Biochemist: The target is a DUF5615 domain-containing protein from Flavobacteriaceae: MKLLLDENLPKKLKYRFPSTFNLITVPELEWGGVKNGDLLKKMNDENLKVLISIDKSFNHQQNLITHSVCLIVLKAKDNRYETLLKFMPKLLSVLNNALDPGVILIEQ

The starting nanobody is: DVQLQESGGGLVQAGGSLRLSCAASGSISDFFEMGWWRQAPGKEREFVARIFILGIKELADSVKGRFTISIDSAENTLALQMNRLKPEDTAVYYCFAVDWDFYWGQGTQVTVSS

Structure prediction before any mutation:
Amino acid sequence: MKLLLDENLPKKLKYRFPSTFNLITVPELEWGGVKNGDLLKKMNDENLKVLISIDKSFNHQQNLITHSVCLIVLKAKDNRYETLLKFMPKLLSVLNNALDPGVILIEQ
Amino acid sequence: DVQLQESGGGLVQAGGSLRLSCAASGSISDFFEMGWWRQAPGKEREFVARIFILGIKELADSVKGRFTISIDSAENTLALQMNRLKPEDTAVYYCFAVDWDFYWGQGTQVTVSS
Repeated sequence: MKLLLDENLPKKLKYRFPSTFNLITVPELEWGGVKNGDLLKKMNDENLKVLISIDKSFNHQQNLITHSVCLIVLKAKDNRYETLLKFMPKLLSVLNNALDPGVILIEQ
Repeated sequence: DVQLQESGGGLVQAGGSLRLSCAASGSISDFFEMGWWRQAPGKEREFVARIFILGIKELADSVKGRFTISIDSAENTLALQMNRLKPEDTAVYYCFAVDWDFYWGQGTQVTVSS
């Protein structure tokens, strides 16, 4: 399963995922600085279905459905690796299920 | 705050077997990832095996088919069964576990003689 890590998430977080997930970062795609609406379009063009972020752009729900993207939002206080590690148990549990387009909010 | 303690290392002839154990001071079910790295003298640490919550297991190519990783919830331990050992498996083996933090054990020596 391909997963896109949003630009502001630490790259080393990808090492905490099983290899059954193909984690890609926004910088690896050279999509740095792309705004959320344009990001969803690029994801659809590249057949990327899942975005992991701390950005709470919930007013974009219809765009997620239109571009067939599941946005997983980690309700974190900051983007530090140590902070995001705390979300890994719930995040991995969510990823073990079928993911529909739309927003999934994960709280610590 | 979490303590990990390896045991089961030792000297064994090539082709032999060893079983490593890693005991945790807290509940082992609290970790989403546990595993083993090893370090031979003068080399960097090398990934050996890991097990994730929900049972996903991953092994390094160099040990696939020979090593098995498991969790014994009743004993609150992580285990590494090492079969058909080779001299190149000689290393200090470190247990690791991950929850909101990353923890390492003290290491246990495995020596495989030819």

Structural biologist: Every structure and binding outcome here is a computational prediction, and none comes from an assay.

Biochemist: Numbering sequentially along each chain, take the nanobody's Glu58 to Asp in CDR2 with Val98 to Ala in CDR3. The starting design has no reliable pose, so neither has known contacts. Does the pair weaken predicted binding?

Structural biologist: Yes, it does. The pose stays uncertain, and neither substitution can be singled out.

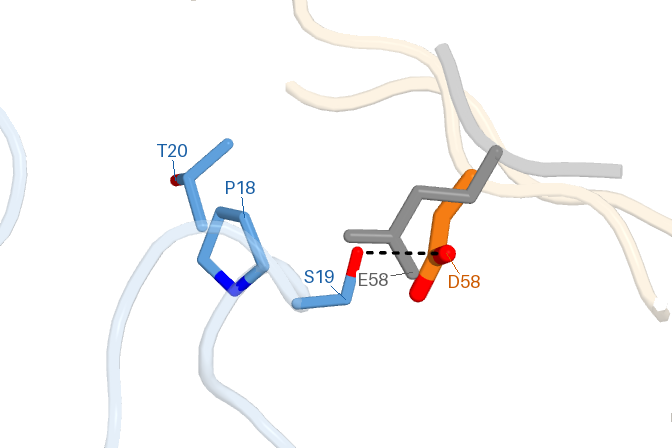
Glu58 to Asp, with the old side chain gray, the new one orange, and target residues Pro18, Ser19 and Thr20 blue. In every panel, a dashed line is a polar contact in that particular model; only those that persist from model to model count as bonds in the text.

Biochemist: Judge Glu58 to Val, from the same start: does predicted binding drop?

Structural biologist: Yes, it drops. Valine removes a negative charge, but without a trustworthy pose I can't say whether that matters.

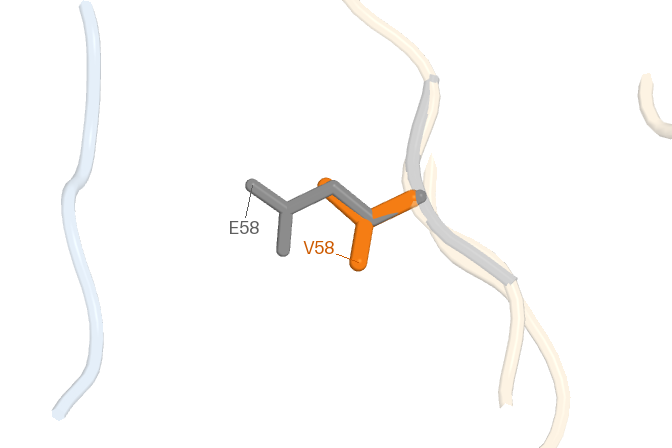
Glu58 to Val, with the old binder overlaid on the new pose and no target residue close enough to draw.

Biochemist: Phe32, in CDR1, also has no known partners. Is the Phe32 to Pro variant a stronger predicted binder than the running best?

Structural biologist: No, weaker, and still not reliably placed. Losing the aromatic ring or constraining the loop could each be responsible.

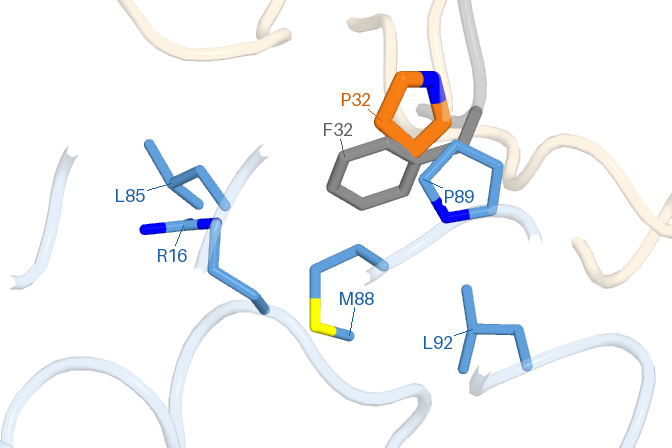
Phe32 to Pro, beside target residues Arg16, Leu85, Met88, Pro89 and Leu92.

Biochemist: Does Glu58 to Gln improve predicted binding, or is it a liability?

Structural biologist: It's a liability. Glutamine keeps the length without the charge, hinting that an acid is useful here, though no dependable pose supports that.

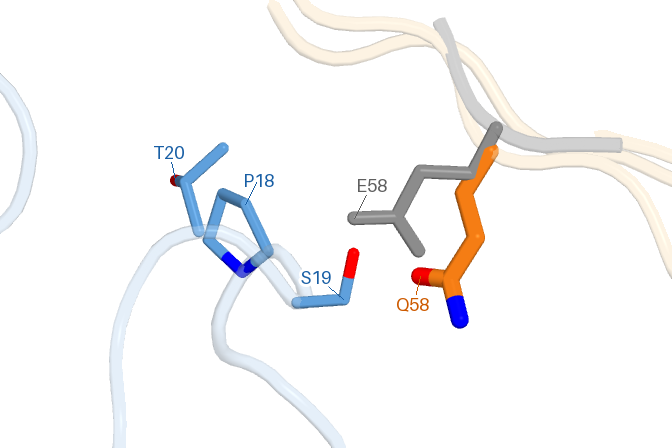
Glu58 to Gln, beside target residues Pro18, Ser19 and Thr20.

Biochemist: Does Phe32 to Arg weaken binding in the model?

Structural biologist: Yes, it does. A flexible cation replaces a hydrophobic ring, and there are still no firm contacts to interpret.

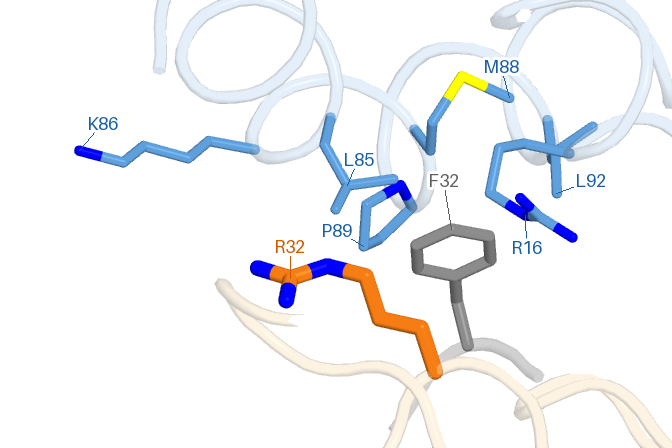
Phe32 to Arg, near target residues Arg16, Leu85, Lys86, Met88, Pro89 and Leu92.

Biochemist: Judge the charge reversal Glu33 to Arg, next door in CDR1: does computed binding drop?

Structural biologist: Yes, it drops. The placement is uncertain before and after, so contacts can't explain it. The starting design remains the running best.

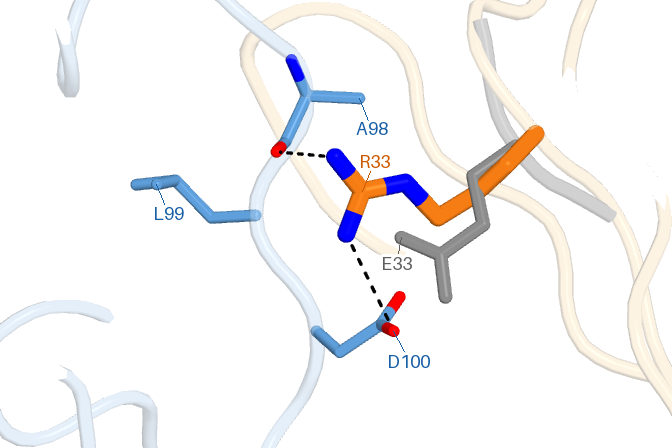
Glu33 to Arg, with the old binder overlaid on the new pose, near target residues Ala98, Leu99 and Asp100.

Biochemist: Asp101, in CDR3, has no established contacts either. Is the Asp101 to Asn variant predicted to bind more strongly?

Structural biologist: Yes, more strongly, and it becomes the running best. The nanobody now has a credible pose, yet Asn101 makes no consistent contact with the target. Removing the charge may help indirectly, perhaps through the loop's shape.

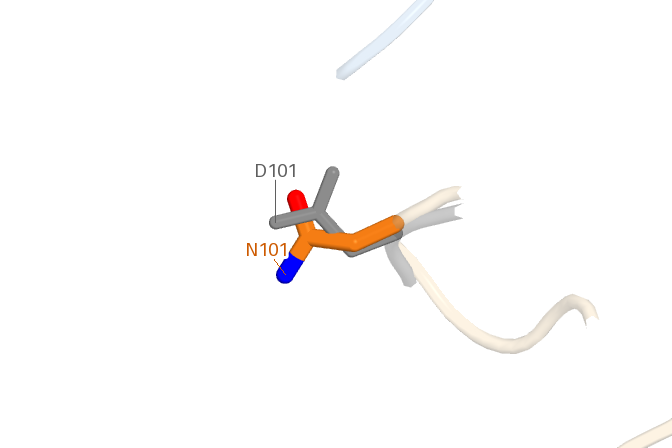
Asp101 to Asn, with no target residue close enough to draw.

Biochemist: In that pose, Phe52 of CDR2 rests against the target's Arg16, Phe17 and Pro18. Does Phe52 to Met improve predicted binding, or is it a liability?

Structural biologist: It's a serious liability, and the pose becomes unreliable. Methionine is hydrophobic too, so the flat, rigid ring is probably what this surface needs.

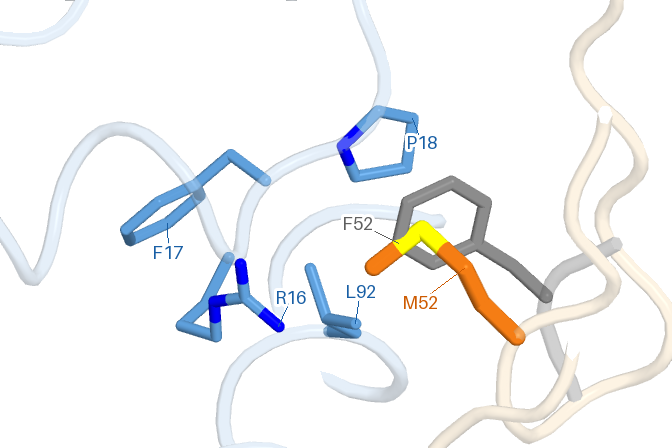
Phe52 to Met, beside target residues Arg16, Phe17, Pro18 and Leu92.

Biochemist: The nanobody's Glu58 now lies against the target's Pro18 and Ser19, hydrogen bonding to Ser19, including its backbone. Does Glu58 to Asp, by itself, weaken predicted binding?

Structural biologist: No, it strengthens it, and Asp58 is carried forward. The contacts are the same, so they don't explain the gain; a shorter acid may hold them with less lost flexibility. The earlier variant with Asp58 also had Ala98 and lacked Asn101, so context seems to matter.

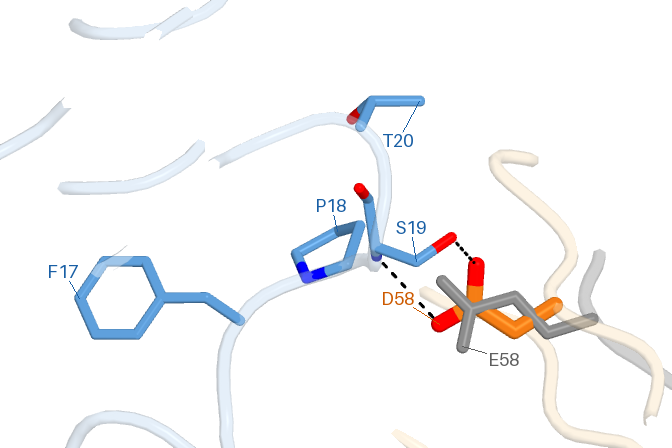
Glu58 to Asp, beside target residues Phe17, Pro18, Ser19 and Thr20.

Biochemist: Judge Phe52 to Glu, replacing the ring that lies on the target's Arg16, Phe17 and Pro18: does modelled binding drop?

Structural biologist: Yes, sharply, and no convincing pose survives. Even with an arginine nearby, an acid apparently cannot replace the ring's packing.

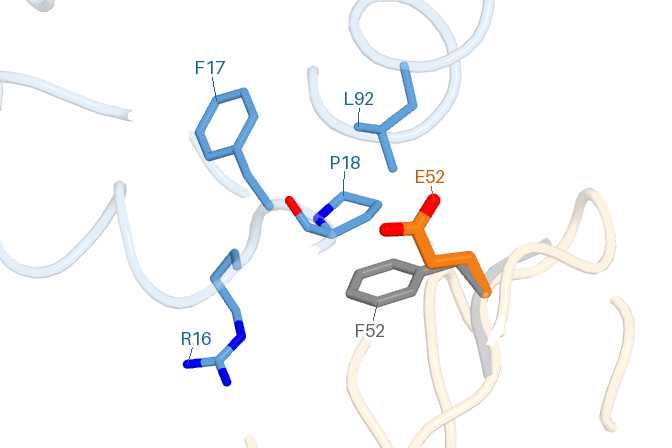
Phe52 to Glu, overlaid on the earlier design's pose, with target residues Arg16, Phe17, Pro18 and Leu92.

Biochemist: Now Phe52 to Ile, at that same patch, with Leu54 to Ile, where the leucine touches the target's Leu92 and Asn96. Is this a stronger predicted binder than the running best?

Structural biologist: No, far weaker, with no settled pose. Losing the ring would fit the other results at 52, but the two substitutions can't be separated.

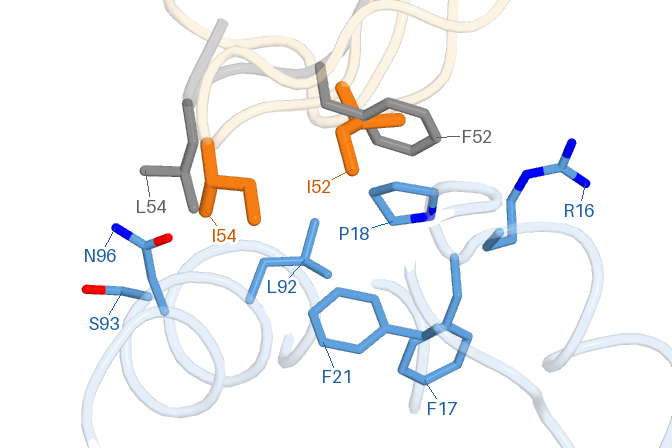
Phe52 to Ile and Leu54 to Ile, overlaid on the earlier design's pose, near target residues Arg16, Phe17, Pro18, Leu92 and Asn96.

Biochemist: The nanobody's Phe32 contacts the target's Arg16, Leu85, Met88 and Pro89. Does Phe32 to Gln help predicted binding, or is it a liability?

Structural biologist: It's a liability. Gln32 keeps only Met88 and Pro89, while the nanobody's Ile53 loses the target's Pro89 and its Leu54 loses Asn96. A slim polar side chain probably fills this largely hydrophobic site poorly, loosening CDR2 as well.

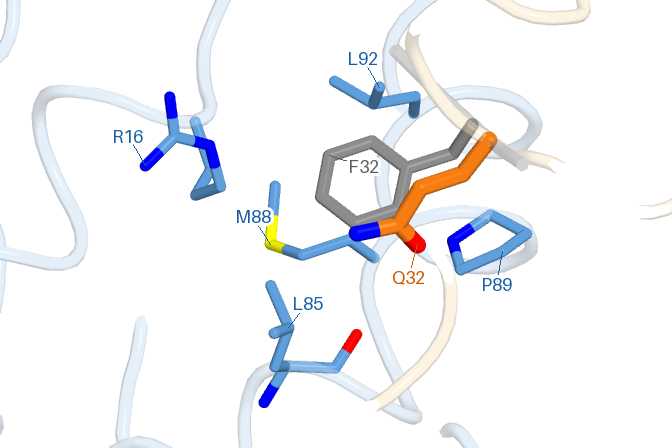
Phe32 to Gln, beside target residues Arg16, Leu85, Met88, Pro89 and Leu92.

Biochemist: From those same phenylalanine contacts, does Phe32 to Tyr weaken predicted binding?

Structural biologist: No, it strengthens it, giving a new running best. Tyr32 sits against the target's Arg16, Met88, Pro89 and Leu92, gives up Leu85, and hydrogen bonds to the Arg16 backbone. It likely works by keeping the aromatic ring that proline, arginine and glutamine lack while adding a polar anchor.

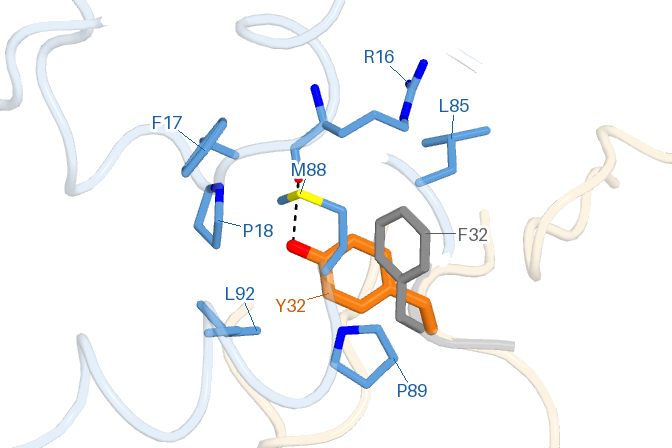
Phe32 to Tyr, among target residues Arg16, Phe17, Pro18, Leu85, Met88, Pro89 and Leu92.

Biochemist: Trp100, in CDR3, leans on the target's Lys86. Judge Trp100 to Ser: does predicted binding drop?

Structural biologist: No, it climbs, and the serine stays. Ser100 still touches Lys86, so the contacts offer no clear reason. Perhaps the bulky ring was awkward to accommodate.

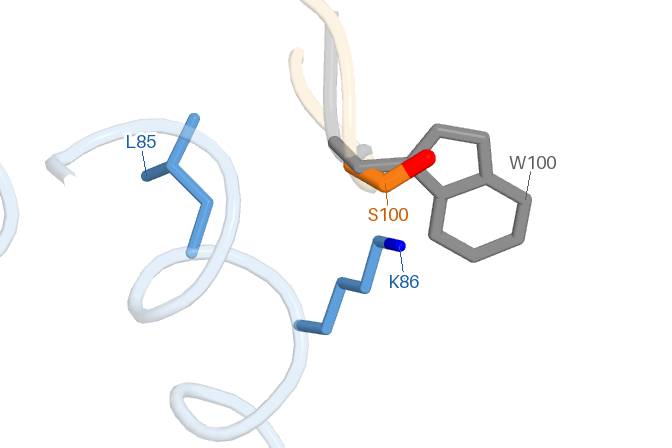
Trp100 to Ser, beside target residues Leu85 and Lys86.

Biochemist: The nanobody's Phe52 now covers the target's Phe17, Pro18 and Leu92, and Phe102 of CDR3 lies on Arg16. Does Phe52 to Ile with Phe102 to Tyr make a stronger predicted binder?

Structural biologist: No, a far weaker one, whose pose is no longer credible. Every variant lacking Phe52 has suffered heavily, so I suspect the isoleucine, but the tyrosine's effect isn't isolated.

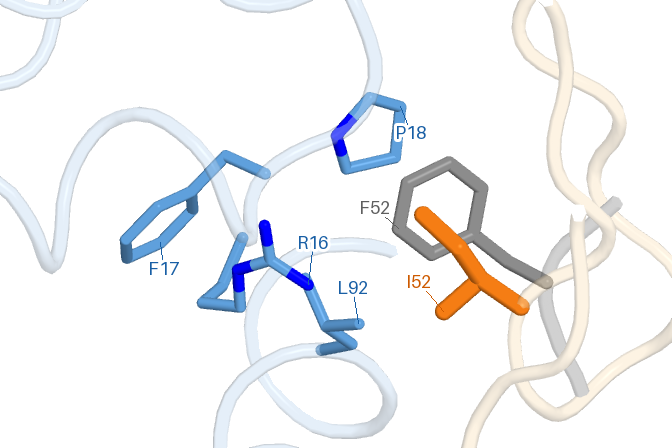
Phe52 to Ile, beside target residues Arg16, Phe17, Pro18 and Leu92.

Biochemist: In CDR3, Asp99 only grazes the target's Leu85, while Phe102 rests on Arg16. Does Asp99 to Ser with Phe102 to Glu improve predicted binding, or is it a liability?

Structural biologist: It improves it, and both are kept. Glu102 forms a salt bridge with the target's Arg16, and both hydrogen bonds to and nestles against Tyr81. Ser99 still just brushes Leu85. The nanobody's Phe96 and Val98 gain contact with Arg16, and its Ile56 with Leu92, while Ser100 leaves Lys86. Pairing the arginine's charge is a plausible reason, though neither substitution can take sole credit.

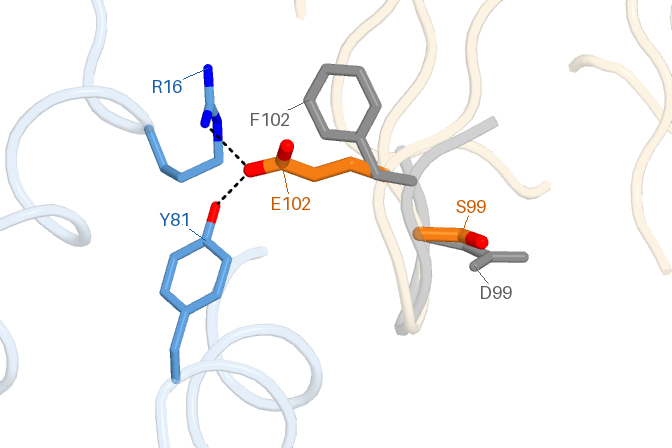
Phe102 to Glu and Asp99 to Ser, with target residues Arg16 and Tyr81.

Biochemist: Leu54, in CDR2, packs against the target's Leu92 and Asn96. Does Leu54 to Gln weaken predicted binding?

Structural biologist: Yes, greatly. Gln54 only skims the target's Leu92, Ser93 and Asn96. The nanobody's Tyr32 loses its hydrogen bond to the Arg16 backbone, Ile53 loses Pro89, and Ile56 loses Leu92. The hydrophobic leucine probably seats this loop on the helix, supporting the neighboring contacts.

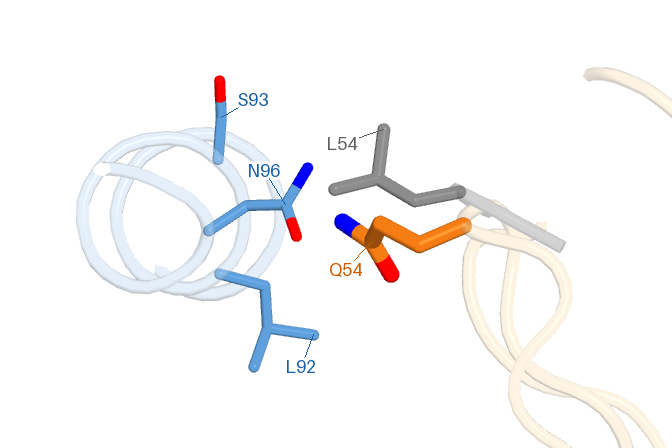
Leu54 to Gln, beside target residues Leu92, Ser93 and Asn96.

Biochemist: Which design is best overall?

Structural biologist: The one carrying Tyr32, Asp58, Ser99, Ser100, Asn101 and Glu102. It has a confidently modelled interface and is predicted to bind far better than the start: DVQLQESGGGLVQAGGSLRLSCAASGSISDFYEMGWWRQAPGKEREFVARIFILGIKDLADSVKGRFTISIDSAENTLALQMNRLKPEDTAVYYCFAVSSNEYWGQGTQVTVSS

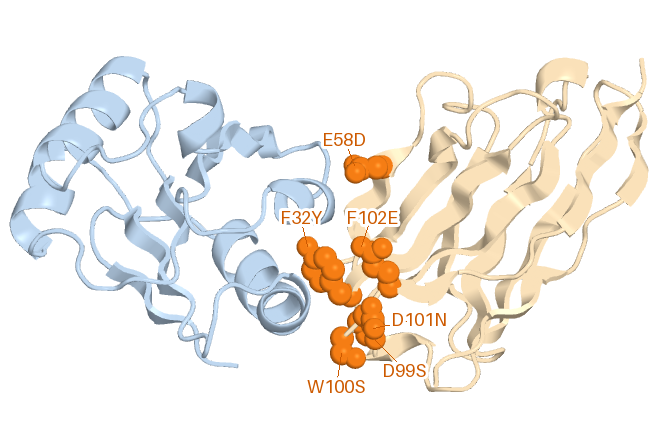
The final complex, with the target pale blue, the nanobody pale orange, and side chains that differ from the start as orange spheres.

Biochemist: So what does this target want from a binder?

Structural biologist: The predictions favor surrounding the target's Arg16 with acids and nonpolar packing. The nanobody's Glu33 and Glu102 form salt bridges to it, while Tyr32, Phe52, Phe96 and Val98 press against it. The nanobody's Arg50 hydrogen bonds to the backbone of the target's Tyr15 and Phe17, despite sitting near Arg16's like charge.

They also favor covering the target's Pro18, Met88, Pro89 and Leu92 with aromatic and aliphatic side chains: tyrosine at binder position 32, phenylalanine at 52 and leucine at 54, supported by Ile53 and Ile56. A short acid at 58 suits the target's Ser19, and the small polar residues at 99 to 101 need little direct contact.

The models argue against losing the ring at 32 or 52, putting a polar residue like glutamine at 54, reversing the charge at 33, and, more tentatively, removing the acid at 58.